# Variants of a minibinder against a DUF4296 domain-containing protein

The target, a DUF4296 domain-containing protein from a Flavobacteriales bacterium: MTAHSVRPFRMLAAVLALVVWVSCGGTDEPPPDILPRDRFTEVLLQAQLIEARMNHELVIEQRTDSPIEAYYEAMFKEQDVTREQFERTFRWYSERPERLKAVYEDVLTELSRRKEEVIHQDAP

The starting 71-residue minibinder: MNPVVGLARFLANIIVGMFRDGKISKESALEALKSLYELSIEALEEEGDLESAEILKREFERRLRDVRRAP

In silico complex, binder last:
Amino acid sequence: MTAHSVRPFRMLAAVLALVVWVSCGGTDEPPPDILPRDRFTEVLLQAQLIEARMNHELVIEQRTDSPIEAYYEAMFKEQDVTREQFERTFRWYSERPERLKAVYEDVLTELSRRKEEVIHQDAP
Amino acid sequence: MNPVVGLARFLANIIVGMFRDGKISKESALEALKSLYELSIEALEEEGDLESAEILKREFERRLRDVRRAP
Repeated sequence: MTAHSVRPFRMLAAVLALVVWVSCGGTDEPPPDILPRDRFTEVLLQAQLIEARMNHELVIEQRTDSPIEAYYEAMFKEQDVTREQFERTFRWYSERPERLKAVYEDVLTELSRRKEEVIHQDAP
Repeated sequence: MNPVVGLARFLANIIVGMFRDGKISKESALEALKSLYELSIEALEEEGDLESAEILKREFERRLRDVRRAP
């Protein structure tokens, strides 16, 4: 009973412990038409890039029009997501605060990581 | 502008819009706004950007008041 690979089992147990923690909700995966956590995180990151671009264009380049709707439609198309699906996704996560927090923490972490990359590449 | 401020404003606008459209309840809007702003403010304070944190604290109070007062 004991001789069967305590060392490999320990590595498997570490992976299973991570999975068990993440899977603690069991059937907490969203319905099929709701974006899962990693996809929702990516869409929100792309939305942030659109908002930053719009701020740059309106403030720095002094553009007088706001094509923000066109930017969002193009982004949704690239992500293979409809506006309706995005709205249902945001709504679903808004009603599940632990899920919304997890997505938002991932977004904040990724923004911090991308800031470090820019500083490293553009160091004076 | 600190990118956390921009992101928080973008998401808060969506939440308020969904609430105004009747797509989410007042309670869900308040809870989502709370999660959004508290995490953003904590992140800004952790990096020492206290001015941005103060901006978001003021916006948070304003948005909560607006949502609570709505029919």

The site is a helical surface of the target, where nonpolar residues such as F86, F90, Y104 and L108 lie among charged ones such as E51, E87, R91 and K101. The binder meets it with its first two helices and the loop between them. All structures and binding effects here are computed rather than measured, and may be mistaken. Each variant is made from the current lead, the best design so far, and compared with it.

1. L11H replaces a helix 1 leucine that rests against the target's F90 and Y104. The predicted outcome is a large loss of affinity. Histidine still meets both rings and also reaches target L44, so the likely cost is burying a polar group in a greasy spot. L11 stays.

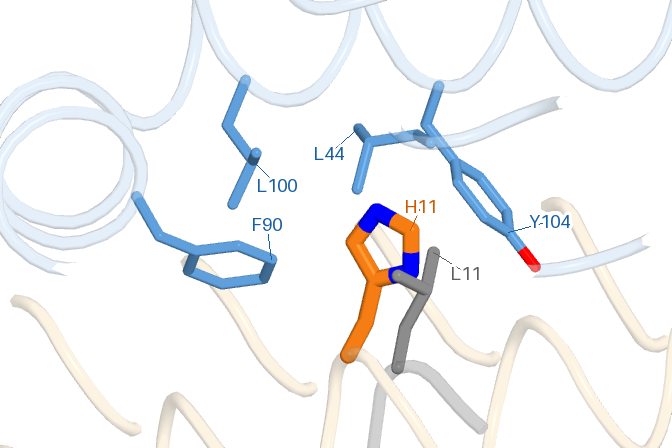
L11H beside target L44, F90, L100 and Y104, with the old side chain gray, the new one orange and target residues blue. These views use one predicted model apiece and draw its polar contacts as dashes; a bond that most other predictions lack is treated as absent in the text.

2. L36G removes a helix 2 side chain that lies against target Y104. In the prediction, this variant underperforms the current lead. Glycine only grazes the tyrosine, and probably gives up both packing and some helix stability. The edit is dropped.

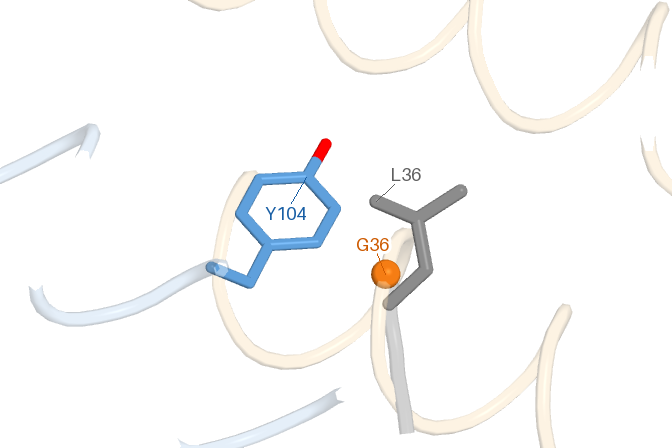
L36G with target Y104.

3. I14K changes a helix 1 isoleucine in contact with target F86 and F90. Modelled binding is stronger, and this variant becomes the current lead. Lysine keeps both contacts, presumably through its hydrocarbon stem, while its charged tip may suit the nearby target E87.

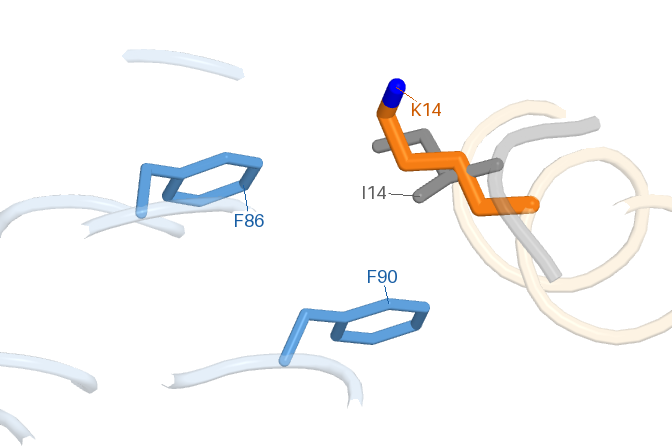
I14K with target F86 and F90.

4. V4S alters a valine early in helix 1 that leans on target L108. We'd expect binding on par with the current lead's. Serine only brushes target Q48, Y104, L108 and L111, which suggests that the valine's packing contributes little. The edit is not carried forward.

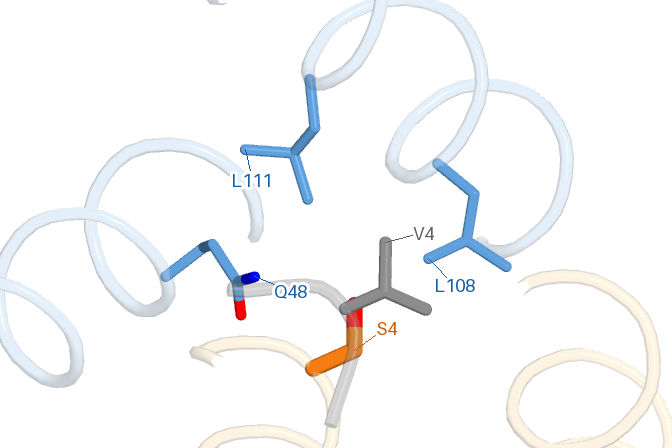
V4S with target Q48, L108 and L111.

5. L36W puts tryptophan in place of the helix 2 leucine beside target Y104. Taken on its own, it is predicted to disfavor binding strongly. The indole contacts target L44, F90, L100 and Y104 and hydrogen-bonds to S94, but the binder shifts. Its M18 and K23 let go of target R91, while new contacts form elsewhere, including one from binder S28 to R91. The ring seems too large for the original fit, and L36 stays.

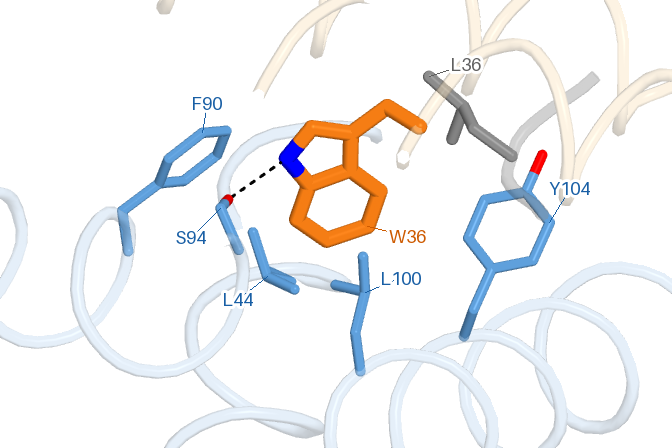
L36W with target L44, F90, S94, L100 and Y104.

6. L7W exchanges a helix 1 leucine that touches target Q48 and Y104. With this edit, the binder's grip is expected to stay about the same. Tryptophan lies against target Q48, L108 and L111 and hydrogen-bonds to the Q48 backbone. These gains may simply offset the lost Y104 contact, and the current lead keeps L7.

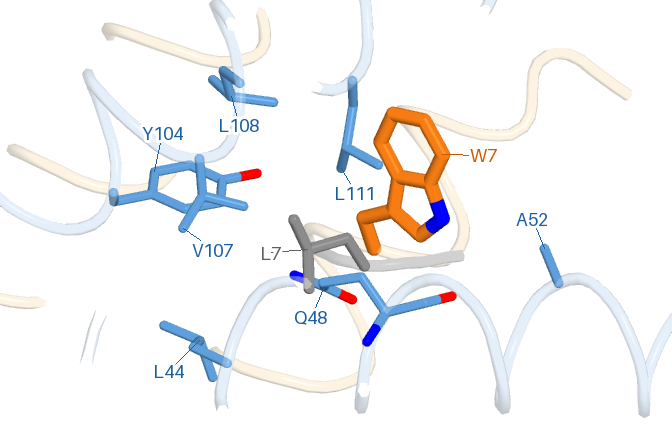
L7W with target L44, Q48, A52, Y104, V107, L108 and L111.

7. L36V shortens the helix 2 leucine that meets target Y104. The prediction is essentially no change in affinity. Valine still reaches the tyrosine, so, set beside glycine and tryptophan, it suggests that a medium-sized aliphatic side chain is enough. Leucine is retained.

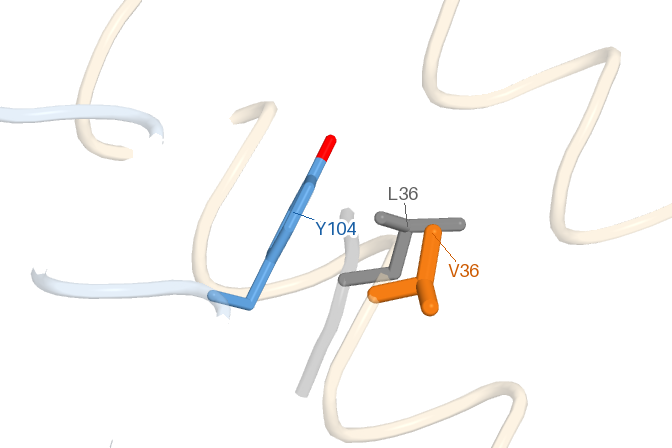
L36V with target Y104.

8. G6V adds a side chain in helix 1, where glycine has no consistent contact with the target. The variant outperforms the current lead in the prediction and takes its place. Valine settles against target E51 and A52, probably extending the buried surface, and replacing glycine may also steady the helix.

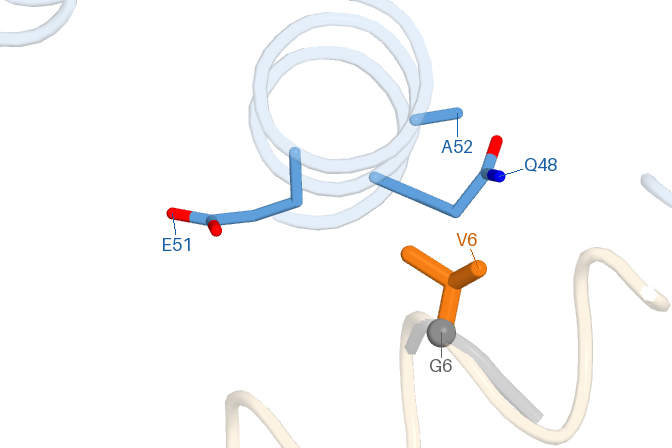
G6V with target Q48, E51 and A52.

9. A32R replaces a helix 2 alanine in light contact with target S94, P97 and L100. Computed binding is far weaker than the current lead's. The binder cannot be placed reliably, so there are no new contacts to interpret. Plausibly, the helix runs too close to the target here to admit arginine. A32 stays.

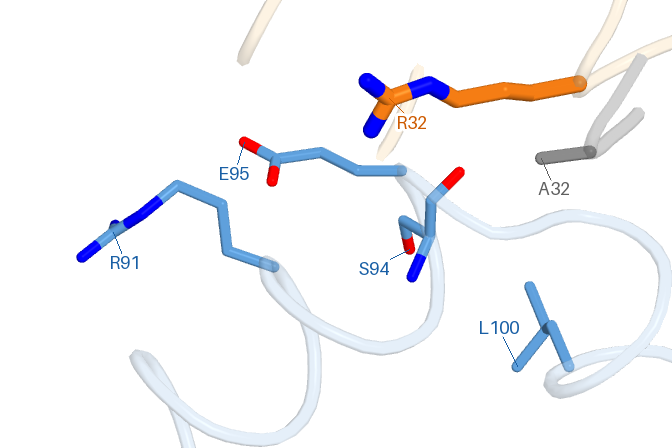
A32R with target R91, S94, E95 and L100.

10. S40R changes the helix 2 serine that hydrogen-bonds to target Y104. We'd expect much weaker binding than the current lead's. No dependable model of the complex emerges, so the reason is a guess: a long, charged side chain may forfeit that bond and crowd the tyrosine. The edit is set aside.

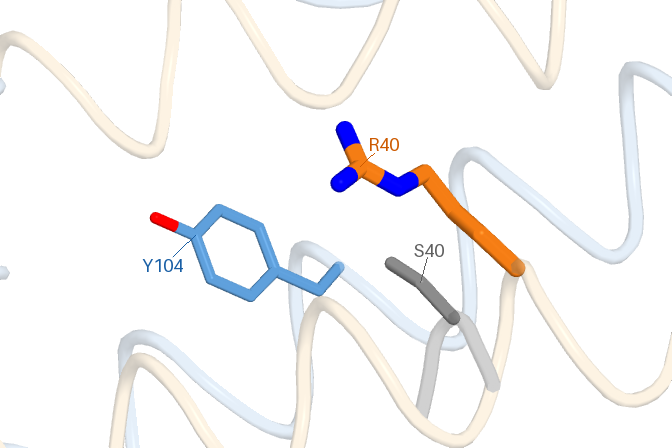
S40R with target Y104.

11. L39A trims a helix 2 leucine lying across target K101, Y104 and E105. By itself, the edit is predicted to disfavor binding. Alanine holds on to Y104 alone, and the likely loss is the leucine's cover over the stems of the two charged residues. L39 is kept.

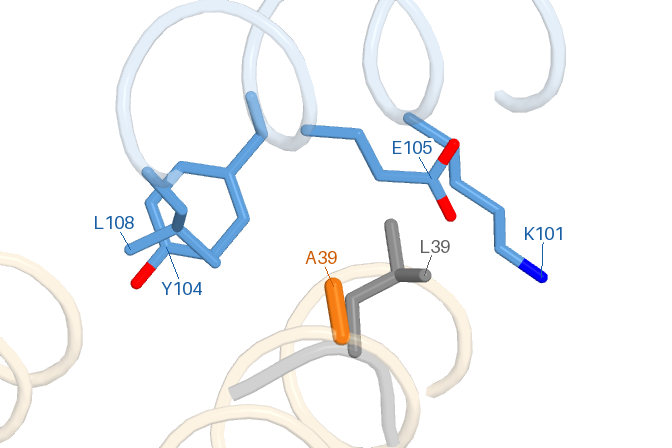
L39A with target K101, Y104, E105 and L108.

12. S35P substitutes proline for a helix 2 serine that touches target K101. The binder's hold is expected to remain much as it is. Proline keeps the same contact. It usually strains a helix, and the contacts don't explain why it is tolerated here. The current lead is unchanged.

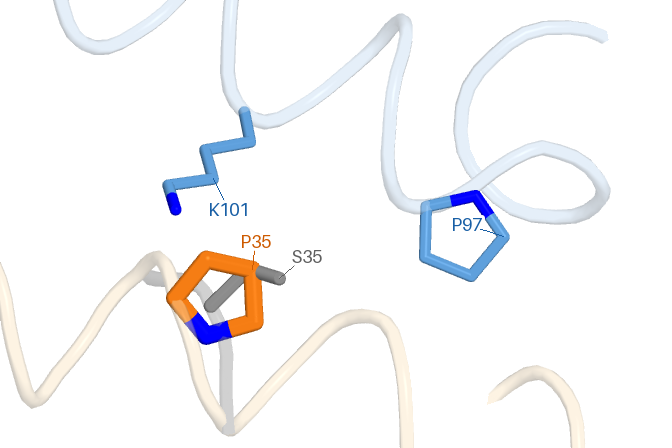
S35P with target P97 and K101.

13. S40Y swaps the serine hydrogen-bonded to target Y104 for tyrosine. The predicted result is a steep drop in affinity. The new residue meets target Y104 and L108 and bonds to the Y104 backbone, and binder A43 gains contact with L108. However, binder L7 loses Y104, and binder K14 loses a salt bridge to target E87. Bulk here seems to disturb helix 1's fit, so S40 stays.

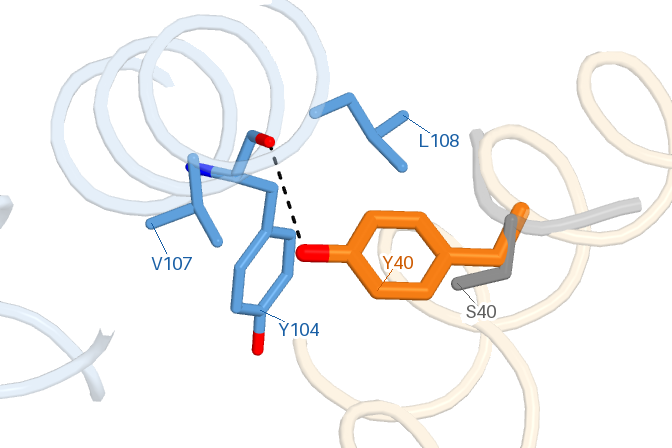
S40Y with target Y104, V107 and L108.

14. L36R puts arginine where the helix 2 leucine rests on target Y104. In the prediction, it falls far behind the current lead. No trustworthy placement of the binder results, but a long, charged side chain probably suits this confined, nonpolar space poorly. The edit is dropped.

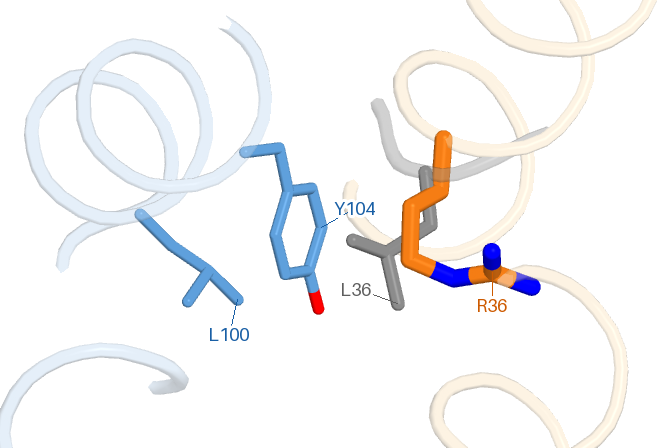
L36R with target L100 and Y104.

15. E31V replaces a helix 2 glutamate that sits against target P97. Modelled binding is on par with the current lead's. Valine touches the same proline, suggesting that this contact does not depend on charge. E31 is retained.

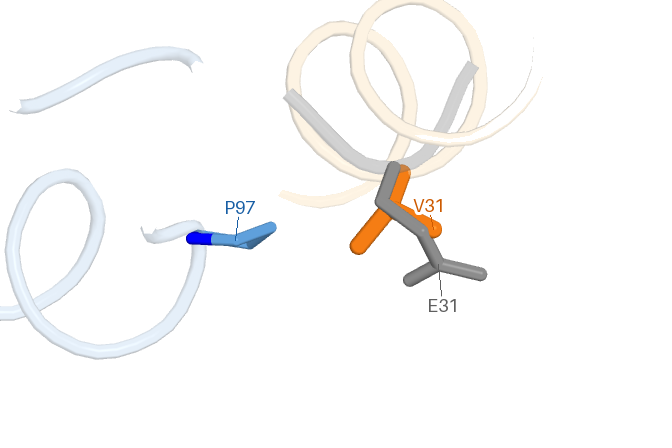
E31V with target P97.

16. S35V puts valine in place of the helix 2 serine next to target K101. We'd expect stronger binding, and this variant becomes the current lead. Valine spans target P97, L100 and K101. Elsewhere, binder A32 settles onto target S94 and binder L7 loses touch with target V107. The likely gain is nonpolar packing over a patch that neither serine nor proline covers as fully.

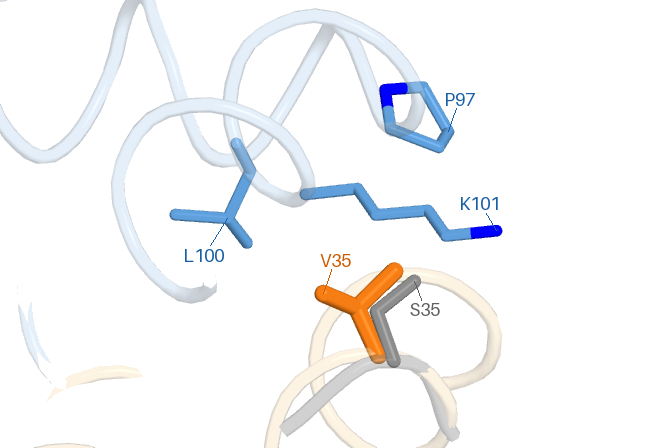
S35V with target P97, L100 and K101.

The best design overall carries G6V, I14K and S35V, and is predicted to bind far better than the start: MNPVVVLARFLANKIVGMFRDGKISKESALEALKVLYELSIEALEEEGDLESAEILKREFERRLRDVRRAP

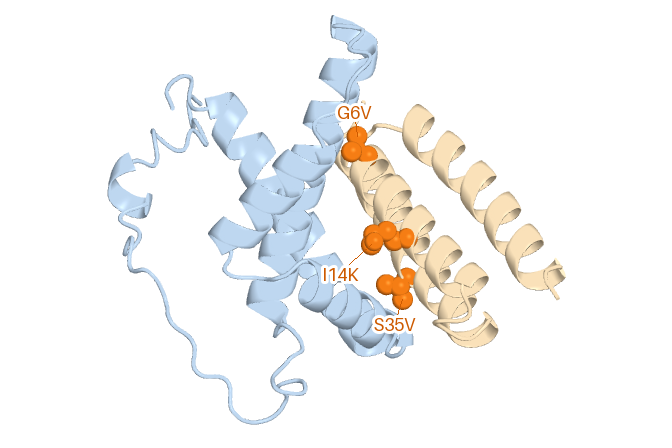
The final complex, with the target pale blue, the binder pale orange and the side chains from G6V, I14K and S35V as orange spheres.

The predictions favor a binder that covers the target's F90 and Y104 with closely fitting nonpolar side chains. In the confidently modelled final complex, binder L11, I15 and M18 gather on F90, while binder L7, L11, L36 and L39 surround Y104. Binder position 11 favors leucine over histidine, 36 a medium aliphatic residue such as leucine or valine, and 39 more reach than alanine offers. Position 40 does best with a small serine that hydrogen-bonds to target Y104.

Around that core, the predictions favor valines at binder positions 6 and 35, and a lysine at 14 that lies along target F86 and F90 while pairing with E87. Binder F10 contacts target A47, E51 and Y72, and binder E47 pairs with target K115, though these, like I15 and M18, go untested. Binder positions 4, 7 and 31 tolerate the one substitution tried at each.

The changes to avoid in the binder are large side chains at 32, 36 and 40, buried polarity at 11, and stripping back 36 or 39. Extra contacts from a bulky residue are not predicted to help when they unsettle the rest of the interface.